# Substitutions in a minibinder against a SUKH-4 immunity protein

The target is a SUKH-4 immunity protein from Streptomyces, possibly a single domain of it: MLSMGLIRALLLEHDDPHHLERPADFDLATSRECFARLVSALKERFGPSCSRGLAQDASFYGVIDVPADATGLGRPIRVVMSNFGSYFVTADVVVGEGVPSGEAGLTEEFVTWLDGVCTAAGCTFVPADLLREPYDGPSVLEAHRDEELVAALVAAGEVTEDEDDEEEVGKAYWHDRYFEYM

The starting binder has 64 residues: SFFMTKASQISFSKARQLTLYVGAKNKKGIEEFKKEHGLTDEDVKEVVRRAKRKMLKFFPGAFQ

Modelled complex:
């Protein structure tokens, strides 16, 4: 596994504020091949009950779900491949609200194995706990004003002089940058 | 996931599209979008709010 410091440096390096969904050099064929290798590895280990879903309008390419009865953990595992970082991959147990999440539910053996699968596929494994760190990349810059959306929000009555929304404007996390619907 | 609302499962790009329909008062576009995604009128309001929050998260000066 790469060091946490190196992984943090990679997260910053690949952050282009002008390309929030896909990197400028996004290559569909390479992305598809990389994702297929991840799917194959997970199905080989956990069986054919693993499912996959491709994302639309998101910073990630797709997800692979390992069902609870196949994981040996009594809970499902979700593996996600980002469009970025050629390619960032993360995994976590799927938990209910209020239950701590992150790699605490994954075994060290699984994490080591998945890291090896990622390296062999040309991907970079990113621990879920790292993705819960506050986002400190350049993508919060004002480079991408969306005047059409602003006008639509004003017309819809969602923009007022009374700014009651401050509680809802939460902090971004690294997960939001690379593993979220855009 | 089991705890996710339908509104929270709509991508930003699709939430943006619905917001454009709402801002333009495009009733046909809104109804087609609702049918496609199984949304109620309350879900539409939440999708529009989500588009605003997402935009402000990464573009905090959007309304200034």

Binder helices 1 and 3 initially meet a hydrophobic helical patch of the target (Leu149, Val150, Leu153) and its terminal Met182. Acidic target residues lie around them, including Asp57, Glu148, Glu158, Asp165 and Asp176.

All structures and outcomes here are computed, and none was measured in a laboratory. Substituted positions always belong to the binder, and the residues they contact to the target.

## R49N + A62F

Arg49 grazes Glu158, and the backbone of Ala62 hydrogen-bonds to Arg145. With R49N + A62F, the predicted association deteriorates. Phe62 reaches Val150, but Asn49 has no stable partner and binder Phe63 leaves Leu153, so the added ring may merely displace existing packing.

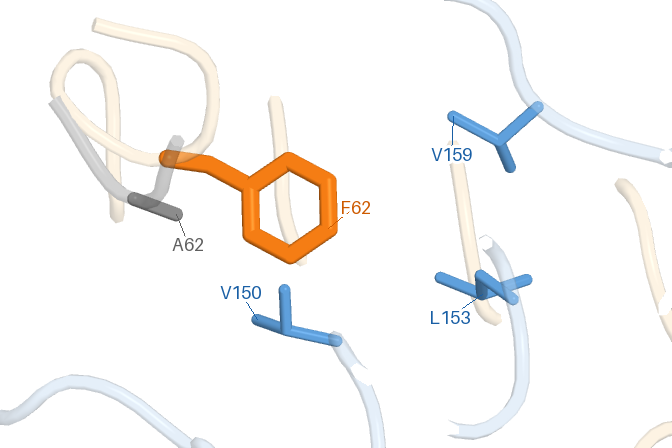
A62F near target Val150, Leu153 and Val159, with the old side chain gray, the new one orange and target residues blue. Each close-up shows one of several predicted models, with close polar atoms joined by dashes; the discussion ignores those that don't recur across predictions.

## K52R + M55K

Lys52 lies against Leu153, bonds to the Glu158 backbone and pairs with Asp165, while Met55 covers Leu149, Val150 and Leu153. What follows for predicted binding is severe impairment. The variant cannot be placed reliably, plausibly because Lys55 brings charge into the hydrophobic patch.

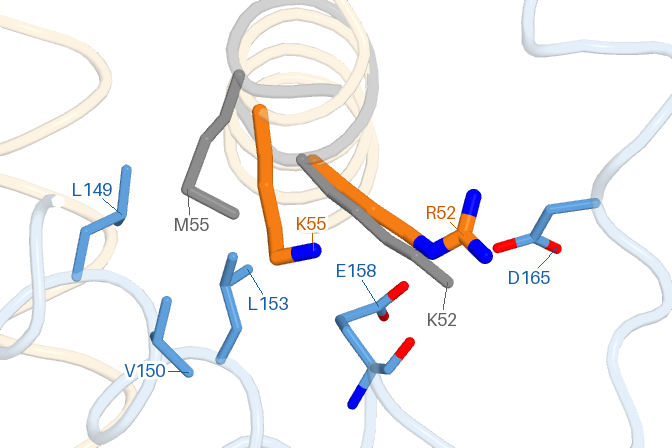
K52R + M55K overlaid on the earlier pose, with target Leu149, Val150, Leu153, Glu158 and Asp165.

## L56M + K57P

Leu56 touches Val169, and Lys57 rests on Ala172 and forms a salt bridge with Asp176. The modelled complex binds less tightly than the best design so far. Its arrangement is uncertain, but proline removes the charge and probably distorts helix 3.

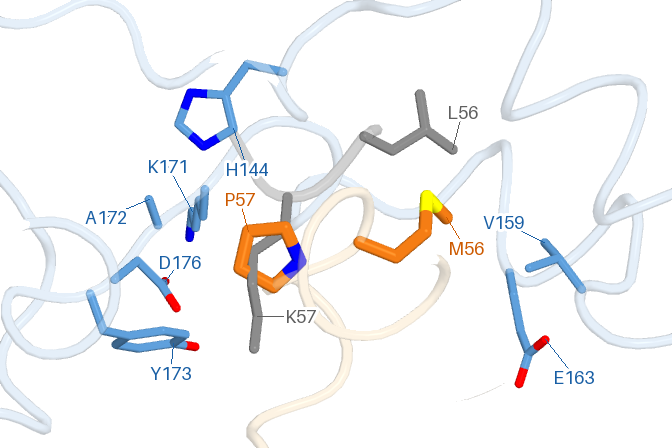
L56M + K57P near target Lys171, Ala172 and Asp176.

## F12Q + K54P

Phe12 contacts Leu149 and Met182, also bonding to the latter backbone to backbone. Lys54 touches Met182 and bonds to the Tyr181 backbone. The variant's predicted binding is judged worse, and no dependable pose emerges. Either the lost aromatic ring or the helical proline could be responsible.

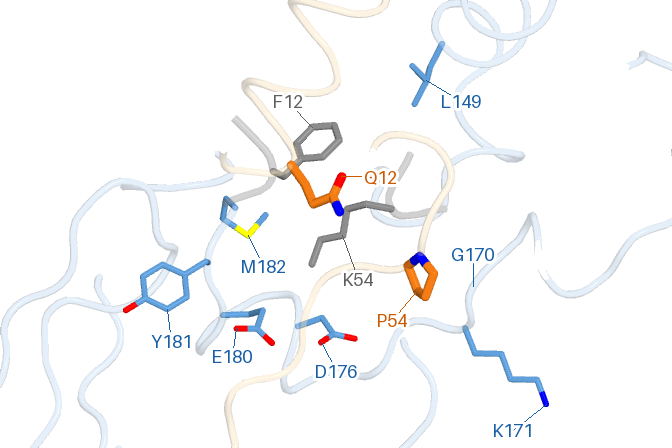
F12Q + K54P near target Leu149, Tyr181 and Met182.

## R49I + R53E

Arg49 only brushes Glu158, whereas Arg53 lies against Glu168. For this variant, the expected strength of binding shrinks. The binding mode is unresolved, although Glu53 would presumably be repelled by the acidic surface.

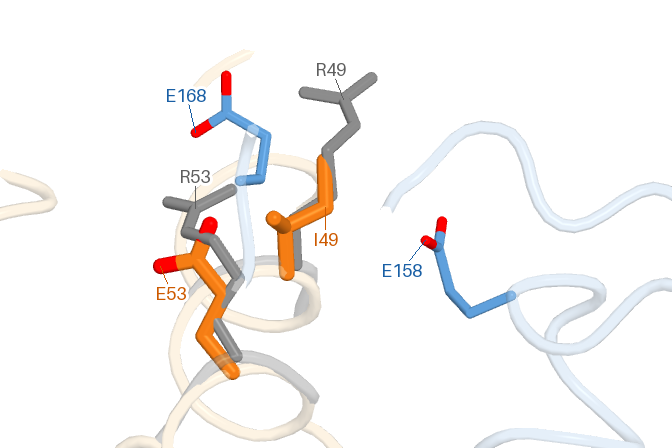
R49I + R53E overlaid on the earlier pose, with target Glu158 and Glu168.

## K52A + R53E

These substitutions replace Lys52, which meets Leu153, Glu158 and Asp165, and Arg53, which meets Glu168. The pair is classified as reducing predicted affinity. The binder moves, Ala52 keeps only Leu153, and Glu53 finds no lasting partner. Losing positive charge beside these carboxylates is a likely cause.

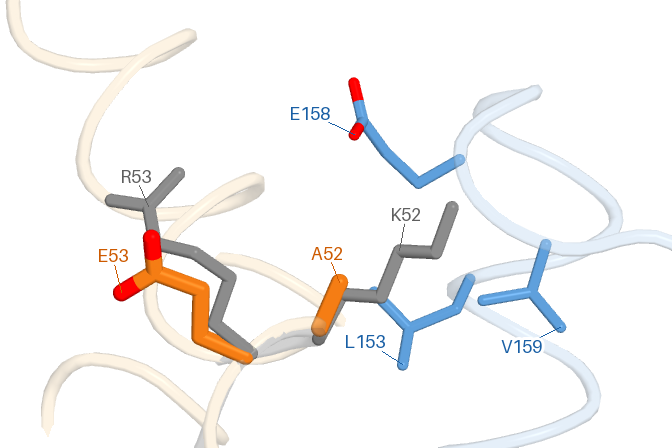
K52A + R53E with the old binder overlaid on the new pose, near target Leu153, Glu158 and Val159.

## L20N + L56V

Binder Leu20 rests against Glu148, and Leu56 against Val169. With L20N + L56V, the modelled association seems to weaken. Val56 retains its partner, but Asn20 only skims Glu148 and Ala152, and binder Met55 loses Val150. A polar amide may cover this helix less well than leucine.

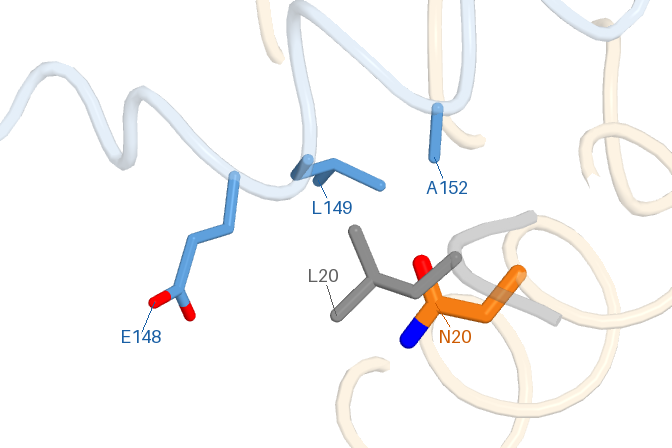
L20N near target Glu148, Leu149 and Ala152.

## L20G + K54Y

Binder Leu20 contacts Glu148, while Lys54 engages Tyr181 and Met182. The predicted consequence is a large impairment, with no trustworthy placement. Glycine removes packing and may destabilize helix 1, and tyrosine trades a flexible cation for a bulky ring.

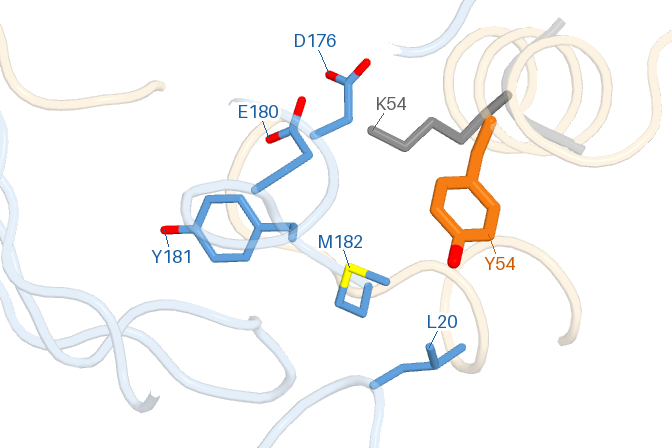
K54Y near target Asp176, Glu180, Tyr181 and Met182.

## S8V + L20I

Ser8, in the N-terminal loop, has no regular partner, and binder Leu20 lies on Glu148. The complex is predicted to bind far more tightly than the best design so far, and both substitutions are carried forward.

Locally, little changes: Val8 grazes Met182 and Ile20 keeps Glu148. The binder repositions, however, giving up hydrogen bonds from its Phe12 and Lys54 to the target's C-terminal residues. Its Ser1 now bonds to the Val93 backbone and touches Val95, and its Phe2 meets Arg132. This additional anchorage may explain the gain, which cannot be assigned to either substitution alone.

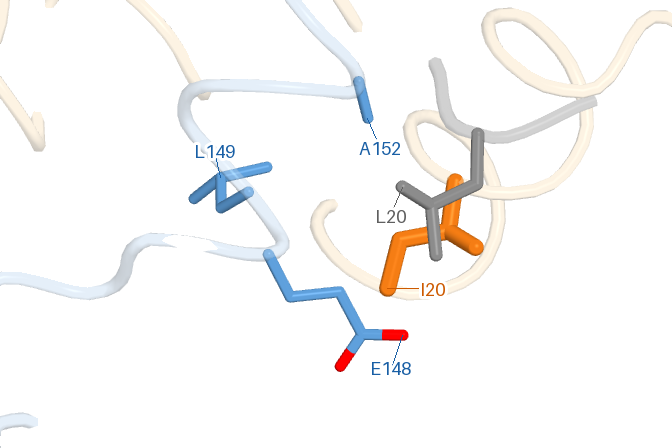
L20I near target Glu148, Leu149 and Ala152.

## M4P + K14E

In the S8V + L20I background, Met4 contacts Glu97 and Lys14 pairs with Asp57. Predicted binding is judged far worse. Pro4 merely brushes Tyr181, Glu14 is unpartnered, and the displaced binder loses anchoring contacts from Ser1 and Phe2. Loop rigidity and charge reversal could both contribute.

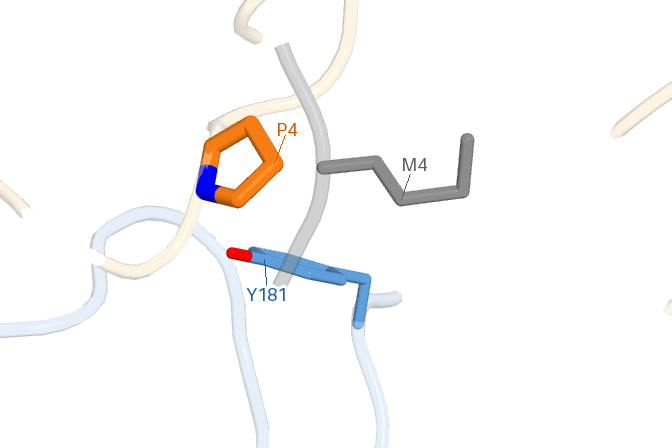
M4P with the old binder overlaid on the new pose, near target Tyr181.

## S1P + S13E

Ser1 contacts Val93, Val95 and Ser101, and the Ser13 backbone bonds to Glu21. The computed strength of binding falls. Pro1 detaches, binder Thr5 loses its backbone bond to Val95, and Glu13 hardly reaches Glu21. A loosened N-terminus and adjacent like charges are plausible reasons.

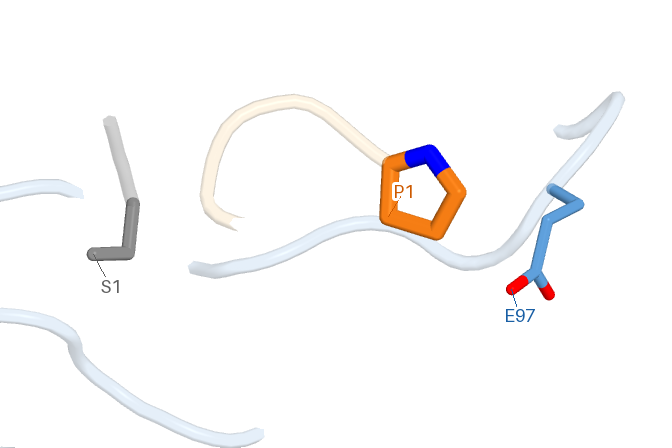
S1P with the old binder overlaid on the new pose, near target Glu97.

## S13M + K57Q

Ser13 bonds to Glu21, while Lys57 rests on Ala172 and now bridges both Asp176 and Glu180. The pair is classed as strongly reducing predicted affinity. Gln57 hydrogen-bonds to Asp176 and the Lys171 backbone, but a neutral amide probably cannot replace the salt bridges. Met13 and binder Phe12 also lose their bonds to Glu21.

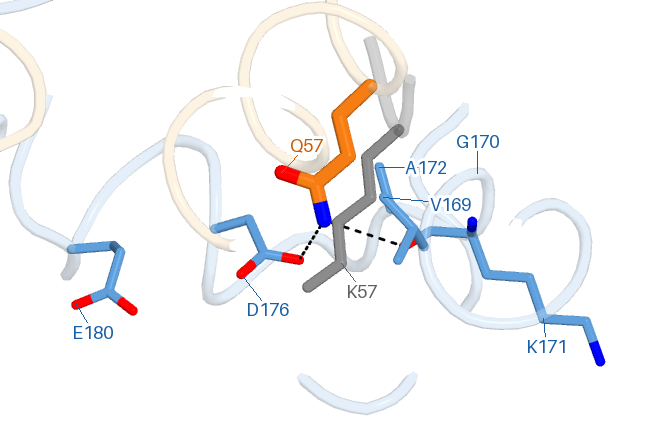
K57Q near target Lys171, Ala172, Asp176 and Glu180.

## S1G + K57G

Ser1 holds Val93 and Val95, and Lys57 pairs with Asp176 and Glu180. With S1G + K57G, the predicted association deteriorates sharply. Gly1 bonds to the Val93 backbone, but Gly57 only grazes Lys171, and binder Phe3 leaves Arg78 and Val80 as the complex rearranges. The missing cation again seems costly, although it is not tested alone.

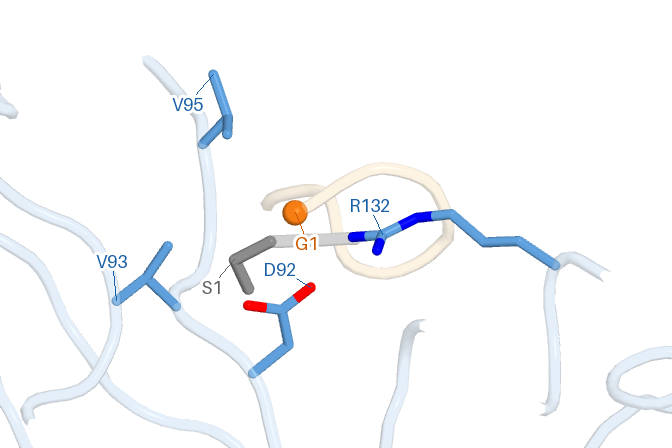
S1G near target Asp92, Val93, Val95 and Arg132.

## I10V + F58Y

Ile10 shares a backbone bond with Met182, and Phe58 sits among target Leu20, Tyr135, Ala172, Asp176 and Arg177. Modelled binding is impaired. Val10 preserves its bond, while Tyr58 keeps Tyr135, adds Ser139 and bonds to the Asp176 backbone but loses its other packing. The hydroxyl may pull the ring from its pocket.

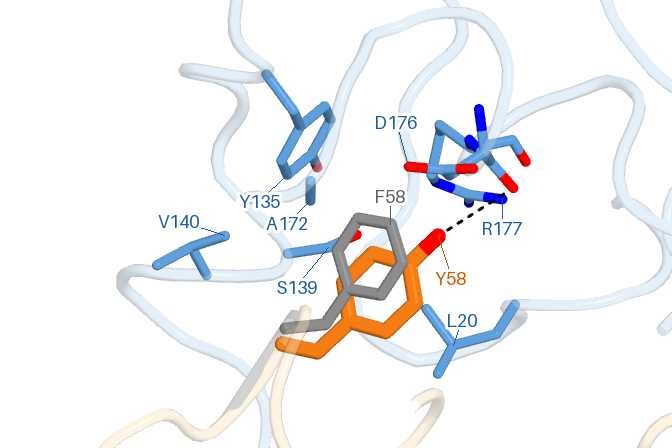
F58Y near target Leu20, Tyr135, Ser139, Ala172, Asp176 and Arg177.

## V48P + F63Q

Val48 touches Glu158, and Phe63 covers Val150, Leu153, Val154 and Val159. The complex is expected to bind much less tightly than the best design so far. Pro48 just reaches Leu153, and Gln63 has no persistent contact. Glutamine probably suits this nonpolar surface poorly, and proline may strain helix 3.

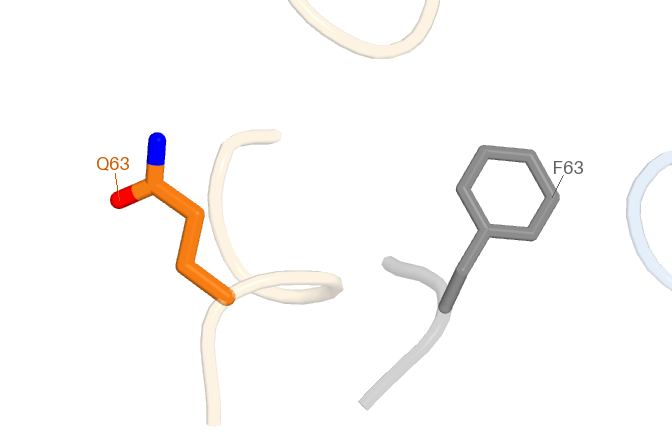
F63Q with the old binder overlaid on the new pose, where no target residue is near enough to draw.

## S11E + P60H

Ser11 lightly touches Glu21, Gln56, Ser59 and Tyr181, and Pro60 brushes Val140. Predicted binding is judged much worse, without a credible pose. Such slight contacts do not explain the loss, though glutamate may crowd an already acidic site.

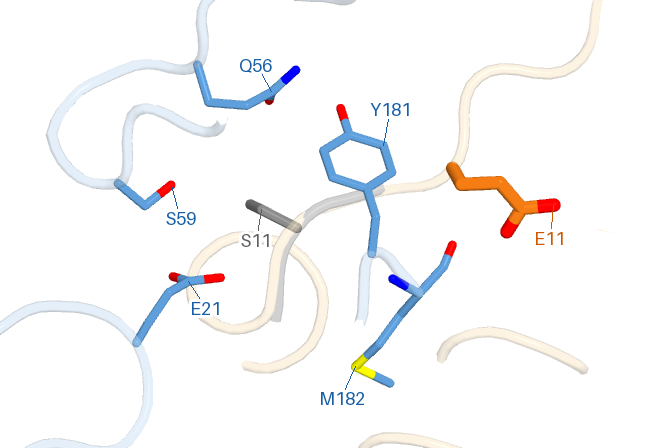
S11E overlaid on the earlier pose, with target Glu21, Gln56, Ser59, Tyr181 and Met182.

## I10V + F63Y

Ile10 bonds to Met182, and Phe63 occupies the patch around Val150 and Leu153. The predicted strength of binding shrinks greatly. The binder shifts, and neither new residue holds a contact. Because Val10 kept its bond alongside F58Y, suspicion falls on the hydroxyl of Tyr63, although neither variant isolates it.

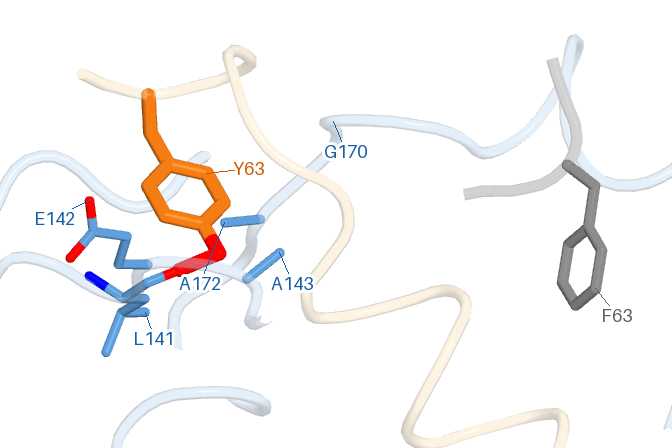
F63Y with the old binder overlaid on the new pose, near target Leu141, Glu142, Ala143, Gly170 and Ala172.

## A51L + R53K

Ala51 scarcely reaches Met182, and Arg53 pairs with Glu168. The pair is classified as enhancing predicted affinity and is retained. Leu51 nestles against Leu149 and Met182, although binder Phe12 relinquishes Met182. Lys53 pairs with Asp165 and touches Val169, and binder Lys52 gains Val159. Fuller hydrophobic packing with the charge preserved is the likely benefit.

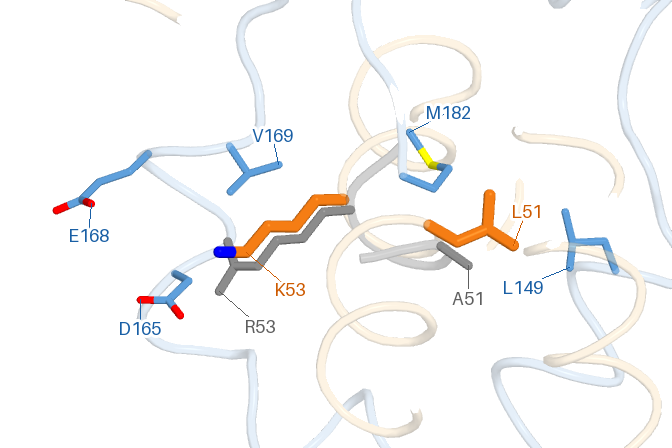
A51L + R53K near target Leu149, Asp165, Glu168, Val169 and Met182.

## The final design

The best design combines S8V + L20I + A51L + R53K, has a confidently modelled interface, and is predicted to bind far better than the starting binder: SFFMTKAVQISFSKARQLTIYVGAKNKKGIEEFKKEHGLTDEDVKEVVRRLKKKMLKFFPGAFQ

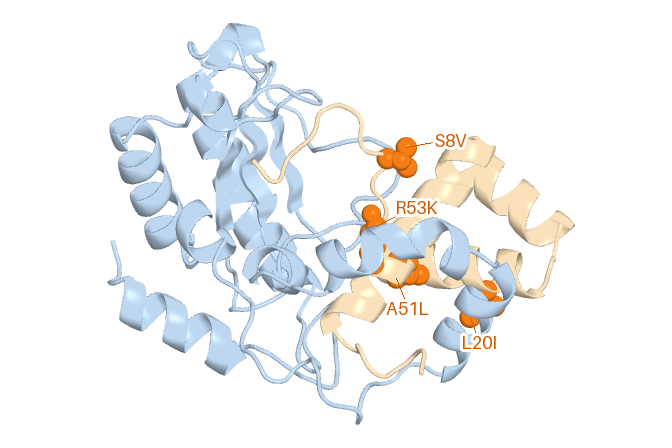
The final complex, with the target pale blue, the binder pale orange and side chains differing from the start as orange spheres.

## What the predictions favor

Since every variant changes two residues, preferences at single positions are inferences. The predictions favor nonpolar side chains over the target's helix around Leu149 and Leu153, supplied by binder Phe12, Ile20, Leu51, Met55 and Phe63. Binder Phe58 fills a separate pocket beside target Tyr135.

The acidic surroundings favor cations: binder Arg16 faces Asp146 and Glu148, Lys52 and Lys53 face Glu158 and Asp165, and Lys54 and Lys57 face Asp176 and Glu180. The binder's N-terminal loop, in designs with Val8 and Ile20, adds backbone bonds to target Val93 and Val95 and aromatic packing from Phe2 and Phe3.

The predictions disfavor glutamate at binder positions 11, 13, 14 and 53, loss of charge at 57, and proline in helix 3 or the N-terminal anchor. They also argue against polar groups on the hydrophobic anchors, even the single hydroxyl that turns Phe58 or Phe63 into tyrosine.